A proline on a short helical stretch of the target, a DUF1330 domain-containing protein from Betaproteobacteria, lay at the centre of the binding site, flanked by leucines and alanines. An 81-residue minibinder addressed this surface with two helices. All structures and binding outcomes described here were computed, and none was measured in an assay.

Target sequence: MLETTGVLVMGQVTVHDEALWARYRQQVPATLAPWQGRVLARGTLGPALCGQPQGEQGVILHFPSQAHAEGWYGSPAYQALLPLRQAAADMSLMLMHSNT

Starting binder sequence: SDEEEAKRLAEQIILIIRALINYVKNRIEEIIQGVREGKLSPEEVKRKIKTIILGIKFSIAYILELVQKLIETLEKIKKEK

This is the structural model for those sequences.
């Protein structure tokens, strides 16, 4: 069993404007790097195996700690992208910590 | 068509402007609430304002890029007539 260090940020997205969304995504990696954030996975959400999906696309980010993830989210560089993000899509982001 | 592209660009510009207005409003409301609750120092307020200014600058820069593309598209429509 692999032990996961750090925290994950999980997101579900419904995109309303693909061009604006693409521009947002283009800008995000530069905001992650100072906080040691990285994209673990990105893709289209497939059919639900159970329950109701909250979006059409998914993203999983990794950070070394909760402080890193919160620092990233609250950073001036990332916060500056929020008008673009909100114009392009509906998104939820949540932290997930390892319990083991 | 160029006419459909121009409409799409105009819609994108409006979406960004509306999102920017809501962004600034929400950020200012958060600062006001934090001050009321005694949770923000003057230095923290200053930093939060600088962040808002950065978001405004970025959004305006992108709006201007879209406006430039809209102008170019309108020039194509004019040439076709």
């Amino acid at each position: 069993m692999l032990e996961t260090t750090g925290v994950l940020v999980m997101g579900q997205v419904t995109v309303h404007d693909e061009a604006l969304w693409a521009r947002y995504r283009q800008q995000v990696p530069a905001t992650l790097a100072p906080w040691q954030g990285r994209v673990l996975a990105r893709g289209t959400l497939g059919p639900a195996l159970c329950g109701q999906p909250q979006g059409e696309q998914g993203v999983i980010l990794h950070f070394p700690s909760q402080a890193h993830a919160e620092g990233w989210y609250g950073s001036p560089a990332y916060q500056a992208l929020l008008p673009l993000r909100q114009a392009a899509a509906d998104m939820s982001l949540m932290l997930m910590h390892s319990n083991t | 068509s160029d006419e459909e592209e121009a409409k799409r660009l105009a819609e994108q510009i409006i979406l960004i402007i509306r999102a920017l207005i809501n962004y600034v409003k929400n950020r200012i409301e958060e600062i006001i609430q934090g001050v009321r609750e005694g949770k923000l120092s003057p230095e923290e307020v200053k930093r939060k304002i600088k962040t808002i200014i950065l978001g405004i600058k970025f959004s305006i820069a992108y709006i201007l890029e879209l406006v430039q593309k809209l102008i170019e598209t309108l020039e194509k429509i004019k040439k076709e007539k």

In the starting model, binder helix 1 covered that proline, P83, and reached target D17, while helix 2 ran across target P76, A80 and L84 and formed a salt bridge from its E65 to target R23. Each variant was made from, and compared with, the best design so far, termed the parent.

## Y23M and Y62W

Binder Y23 in helix 1 hydrogen-bonded to the backbone of target Q79 and lay against L82 and P83, while Y62 in helix 2 covered target L20, R23 and L84. Replacing them with methionine and tryptophan weakened predicted binding. The variant could not be placed reliably on the target, so neither mutation could be singled out.

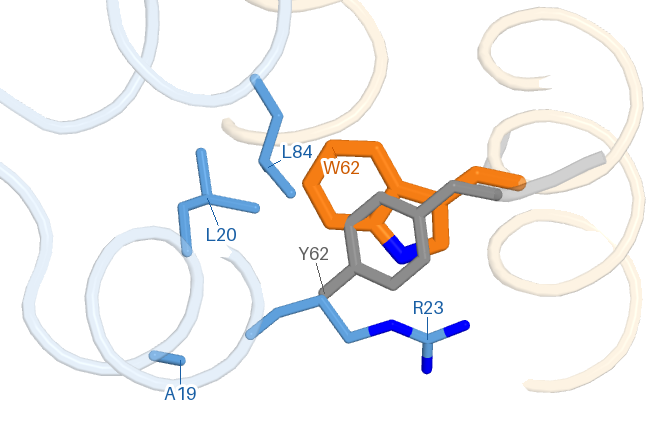
Y62W laid onto the parent's pose near target A19, L20, R23 and L84, with the old side chain gray, the new one orange and target residues blue. Dashes in these pictures mark polar contacts in a single prediction; only those that persist from model to model count as bonds in the text.

## R8K and L15Y

These mutations altered two peripheral residues of helix 1: R8 grazed target A19, and L15 grazed target D17 and A87. The variant was inferior by the score, and its binding mode was uncertain. The sparse original contacts did not explain the loss.

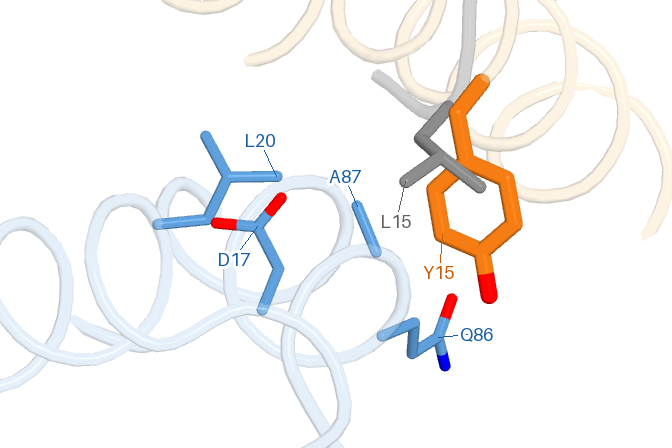
L15Y superimposed on the parent's pose, with target D17, L20, Q86 and A87.

## I16L

I16 in helix 1, which rested on target L20, was exchanged for its isomer leucine. Predicted binding was weaker, and no dependable arrangement of the complex emerged. The shifted branch point may have fitted poorly in this particular parent.

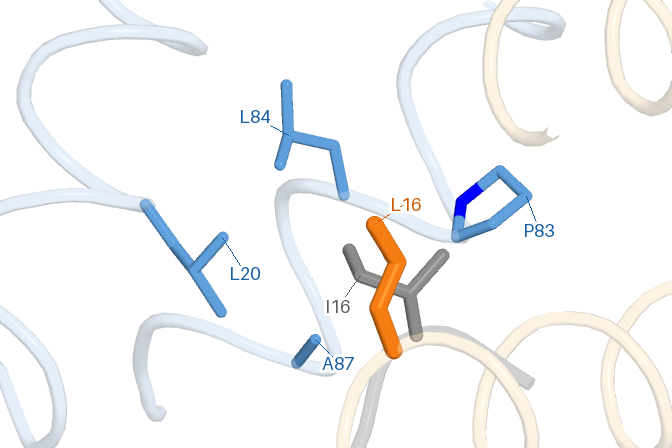
I16L beside target L20, P83, L84 and A87.

## S59Y

S59 in helix 2 made only glancing contact with target A80 and P83. Tyrosine at this position proved inferior by the score and left the binder's placement unresolved. Its ring was plausibly too large for the space against the target helix.

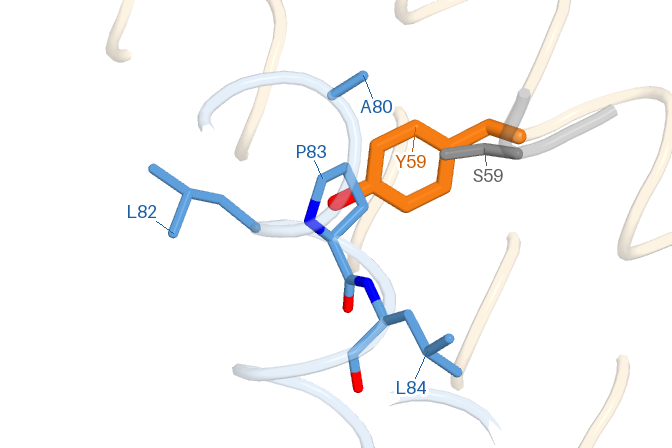
S59Y laid onto the parent's pose, facing target A80, L82, P83 and L84.

## Q12F, Y23R, L54M and F58M

Four interface residues changed together. In helix 1, Q12 hydrogen-bonded to target D17 and touched L20, and Y23 engaged target Q79, L82 and P83. In helix 2, L54 met target P76 and A80, and F58 met target Q27, A80, L81 and L84. The combination gave weaker predicted binding without a trustworthy model of the complex, so the cause remained open. The starting design was still the parent.

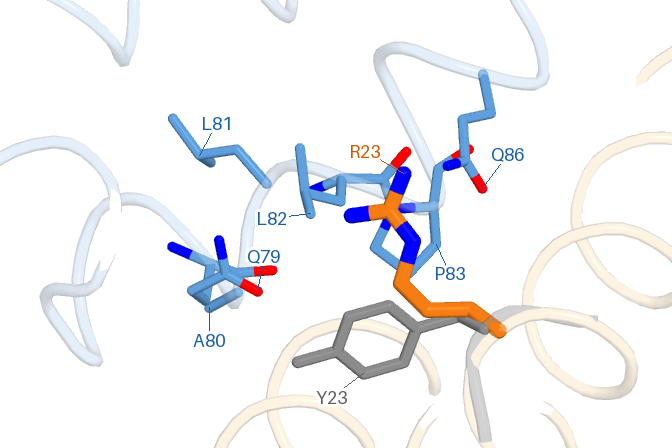
Y23R superimposed on the parent's pose, near target Q79, L82, P83 and Q86.

## S59N

Binder S59, only just within reach of target A80 and P83, was next changed to asparagine. Predicted binding became far stronger, and this variant became the parent. N59 hydrogen-bonded to the backbone of target A80 and sat against P83, although binder A19 lost contact with target Q86. Asparagine was probably long enough to reach a backbone group that serine could not, without the bulk of tyrosine.

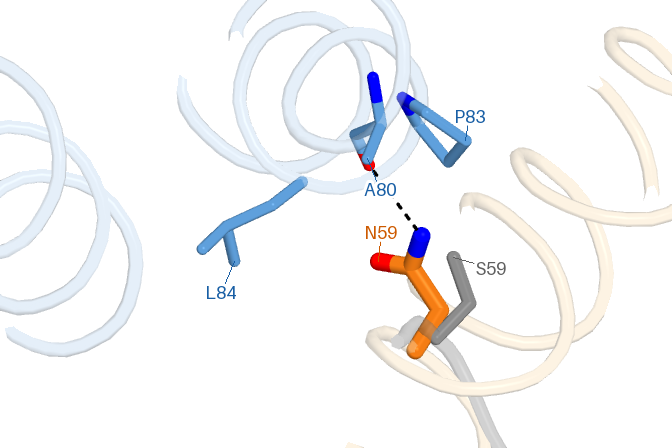
S59N with target A80, P83 and L84.

## N22K

Lysine replaced N22, a helix 1 residue with no persistent target contact. Predicted binding was essentially unchanged, and the parent was retained. The lysine found no steady partner either, which probably accounted for the indifference.

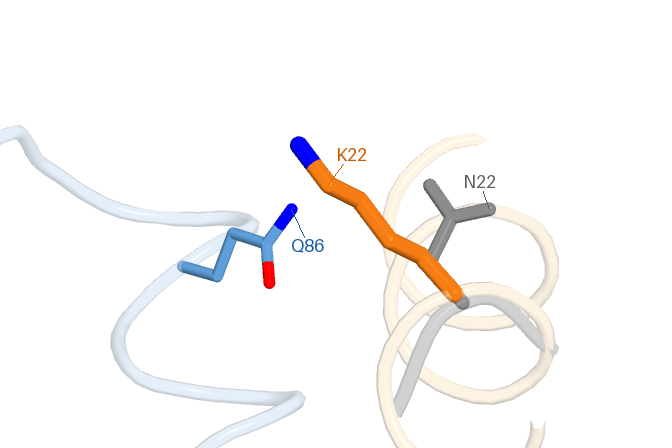
N22K and target Q86.

## Q12S

Binder Q12, which hydrogen-bonded to target D17 and lay against both D17 and L20, was shortened to serine. The variant was superior by the score and was carried forward. S12 kept the hydrogen bond and the contact with target L20, and binder L15 now settled against D17. A shorter side chain may have supplied the same bond while giving up less conformational freedom.

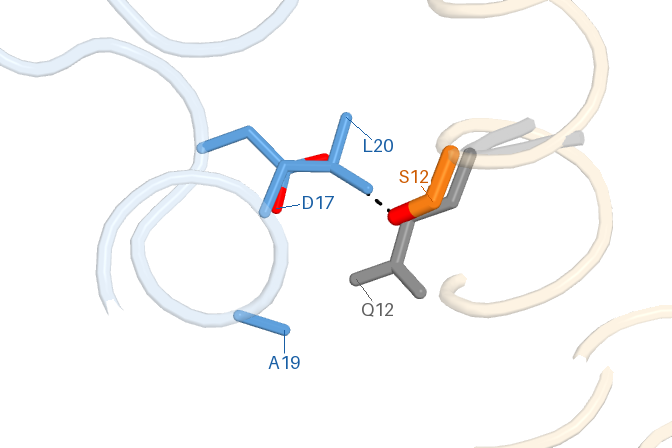
Q12S beside target D17, A19 and L20.

## R47K, F58I, N59S and I71A

All four mutations fell in helix 2. R47 and I71 had no stable target contacts, F58 lay among target Q27, A80, L81 and L84, and N59 bonded to the target A80 backbone and touched P83. Predicted binding weakened, and the set was discarded. K47 reached target P76, I58 retained only L81, S59 merely brushed P83, and binder A71 made no steady contact. Loss of the backbone hydrogen bond was a likely contributor, given the effect of S59N alone.

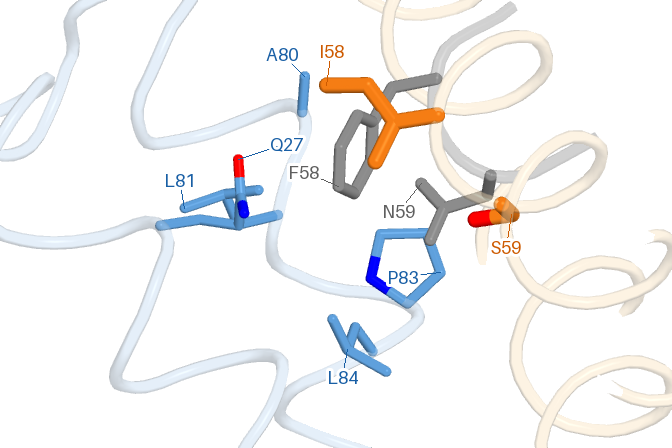
F58I and N59S with target Q27, A80, L81, P83 and L84.

## I17S

I17 in helix 1, which made no lasting contact with the target, was replaced by serine. The variant was about level with the parent by the score and was not adopted. S17 likewise stayed clear of the target, suggesting that the position contributed little to recognition.

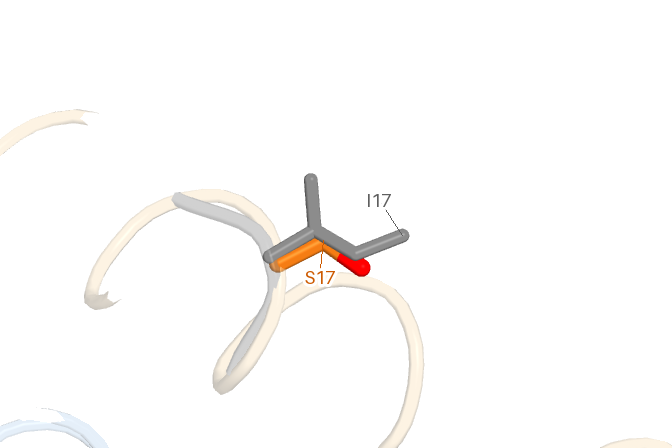
I17S, with no target residue near enough to be drawn.

## F58R

Arginine was substituted for binder F58, whose ring contacted target Q27, A80, L81 and L84. Predicted binding was far weaker, and the parent stood. R58 did no more than skim target A80. A charged group is costly to strip of water, and this largely nonpolar patch presumably offered little in return.

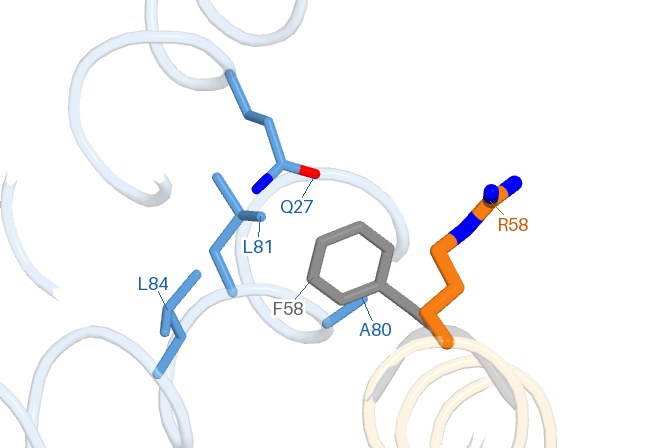
F58R among target Q27, A80, L81 and L84.

## A19F

Binder A19 in helix 1, whose methyl group sat against target P83 and A87, was enlarged to phenylalanine. The result was inferior by the score and was set aside. F19 added target Q86 to its contacts, but binder L15, T51 and F58 lost their respective contacts with target D17, Q79 and A80. Losses on both helices suggested that the ring had wedged the two proteins apart.

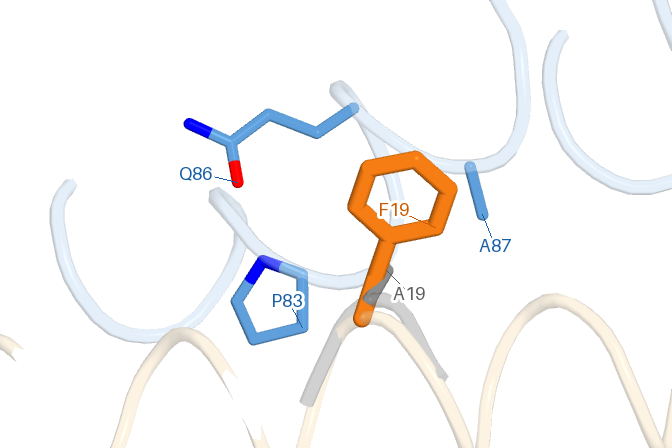
A19F against target P83, Q86 and A87.

## Y23F and G55A

This pair removed the hydroxyl from binder Y23, which bonded to the target Q79 backbone and covered L82 and P83, and added a methyl to G55 in helix 2, which scarcely reached target A80. Predicted binding was stronger, and both mutations entered the parent.

F23 lost the hydrogen bond but stayed on target L82 and P83, and A55 made firm contact with target A80. Binder R47 and K50 gained contact with target P76, while binder L15 parted from target D17 and binder F58 from target A80. Alanine may have filled a small gap and steadied its helix, but the effects of the two mutations were not separated.

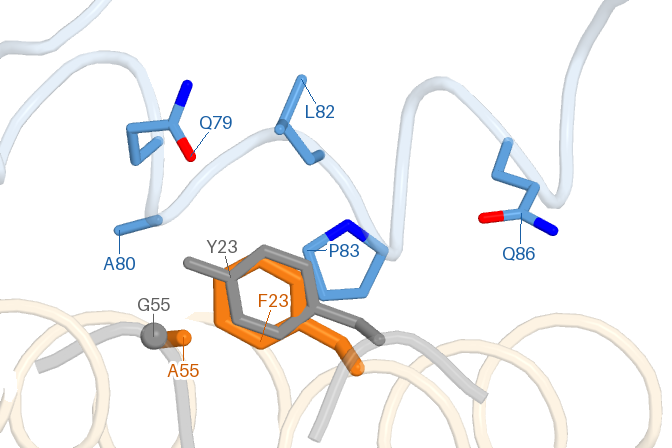
Y23F and G55A with target Q79, A80, L82, P83 and Q86.

## F23I

Binder F23, resting on target L82 and P83, was changed to isoleucine. By the score this variant was inferior, so phenylalanine was kept. I23 held both contacts and added target Q86, and binder R27 gained a hydrogen bond to target Q79, but binder R47 and K50 left target P76. A flat ring may have matched the proline better than a β-branched side chain did.

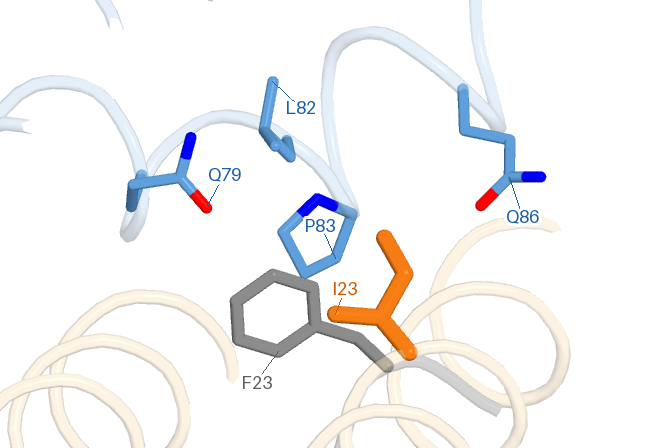
F23I near target Q79, L82, P83 and Q86.

## F58H

Histidine replaced binder F58, which in this parent touched target Q27, L81 and L84. Predicted binding weakened, and the mutation was dropped. H58 hydrogen-bonded to target Q27 and still met L81 but no longer L84, and binder R47 lost target P76. As with arginine, polarity seemed to carry a cost beside these leucines, one that the new bond did not repay.

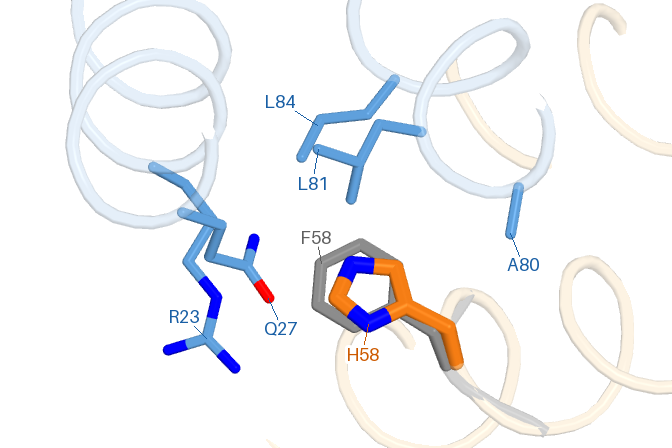
F58H with target R23, Q27, A80, L81 and L84.

## L15R, I16L, N22K and F58I

Three of these mutations lay in helix 1, where L15 lightly brushed target D17, L20 and A87, I16 now rested on target L84, and N22 had no regular partner. The fourth removed the F58 ring from target Q27, L81 and L84. The variant was superior by the score, and all four were kept.

R15 formed a salt bridge with target D17, and L16 spanned target L20, P83 and L84. K22 remained unengaged, and I58 only grazed target A80 and L81. Binder R27 gained a hydrogen bond to target Q79, binder L54 moved from target P76 to A80, and binder R47 also left P76. The new charge pair and broader packing at position 16 may have offset the lost ring, although no single mutation could be credited. I16L had been unfavorable alone in the starting design, so its effect may have depended on the surrounding sequence.

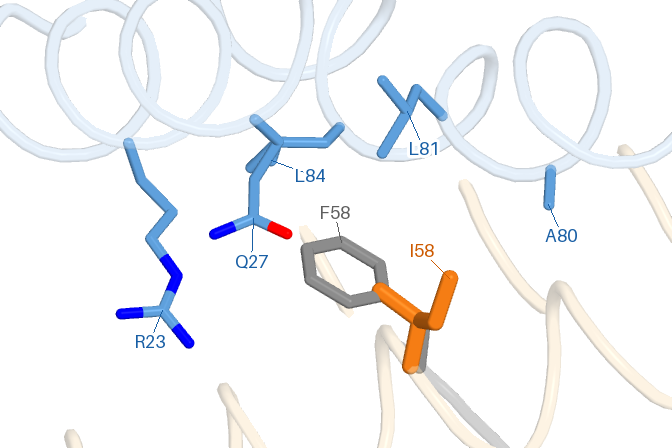
F58I with target R23, Q27, A80, L81 and L84.

## What the predictions favored

This last variant was the best overall, with far stronger predicted binding than the starting design and a confidently modelled interface. It carried Q12S, L15R, I16L, N22K, Y23F, G55A, F58I and S59N.

Final binder sequence: SDEEEAKRLAESIIRLIRALIKFVKNRIEEIIQGVREGKLSPEEVKRKIKTIILAIKINIAYILELVQKLIETLEKIKKEK

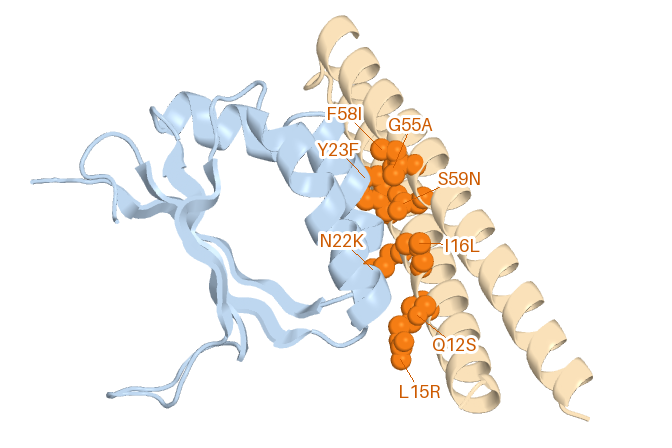
The final complex, with the target pale blue, the binder pale orange and the side chains that differ from the start shown as orange spheres.

The predictions favored a nonpolar enclosure for target P83, built from binder L16, a small A19, L20 and an aromatic F23. Beside it, asparagine at binder position 59 bonded to the backbone of target A80 and gave the clearest gain from a single mutation, while binder T51, L54 and A55 covered target P76, Q79 and A80. Polar contacts lined the edges: binder S12 and R15 with target D17, binder R27 with target Q79, and binder E65 with target R23. Binder Y62 lay over target L20, R23 and L84, although it was never varied alone.

The predictions disfavored bulky rings at binder positions 19 and 59, isoleucine in place of the ring at 23, and charged or polar residues at 58, where nonpolar isoleucine was accommodated in one combination. Changes at positions 17 and 22 made little difference alone. Overall, the models favored close nonpolar packing around the proline, compact side chains where the helices approached each other, and polar groups placed where the target offered a partner without burying them against its leucines.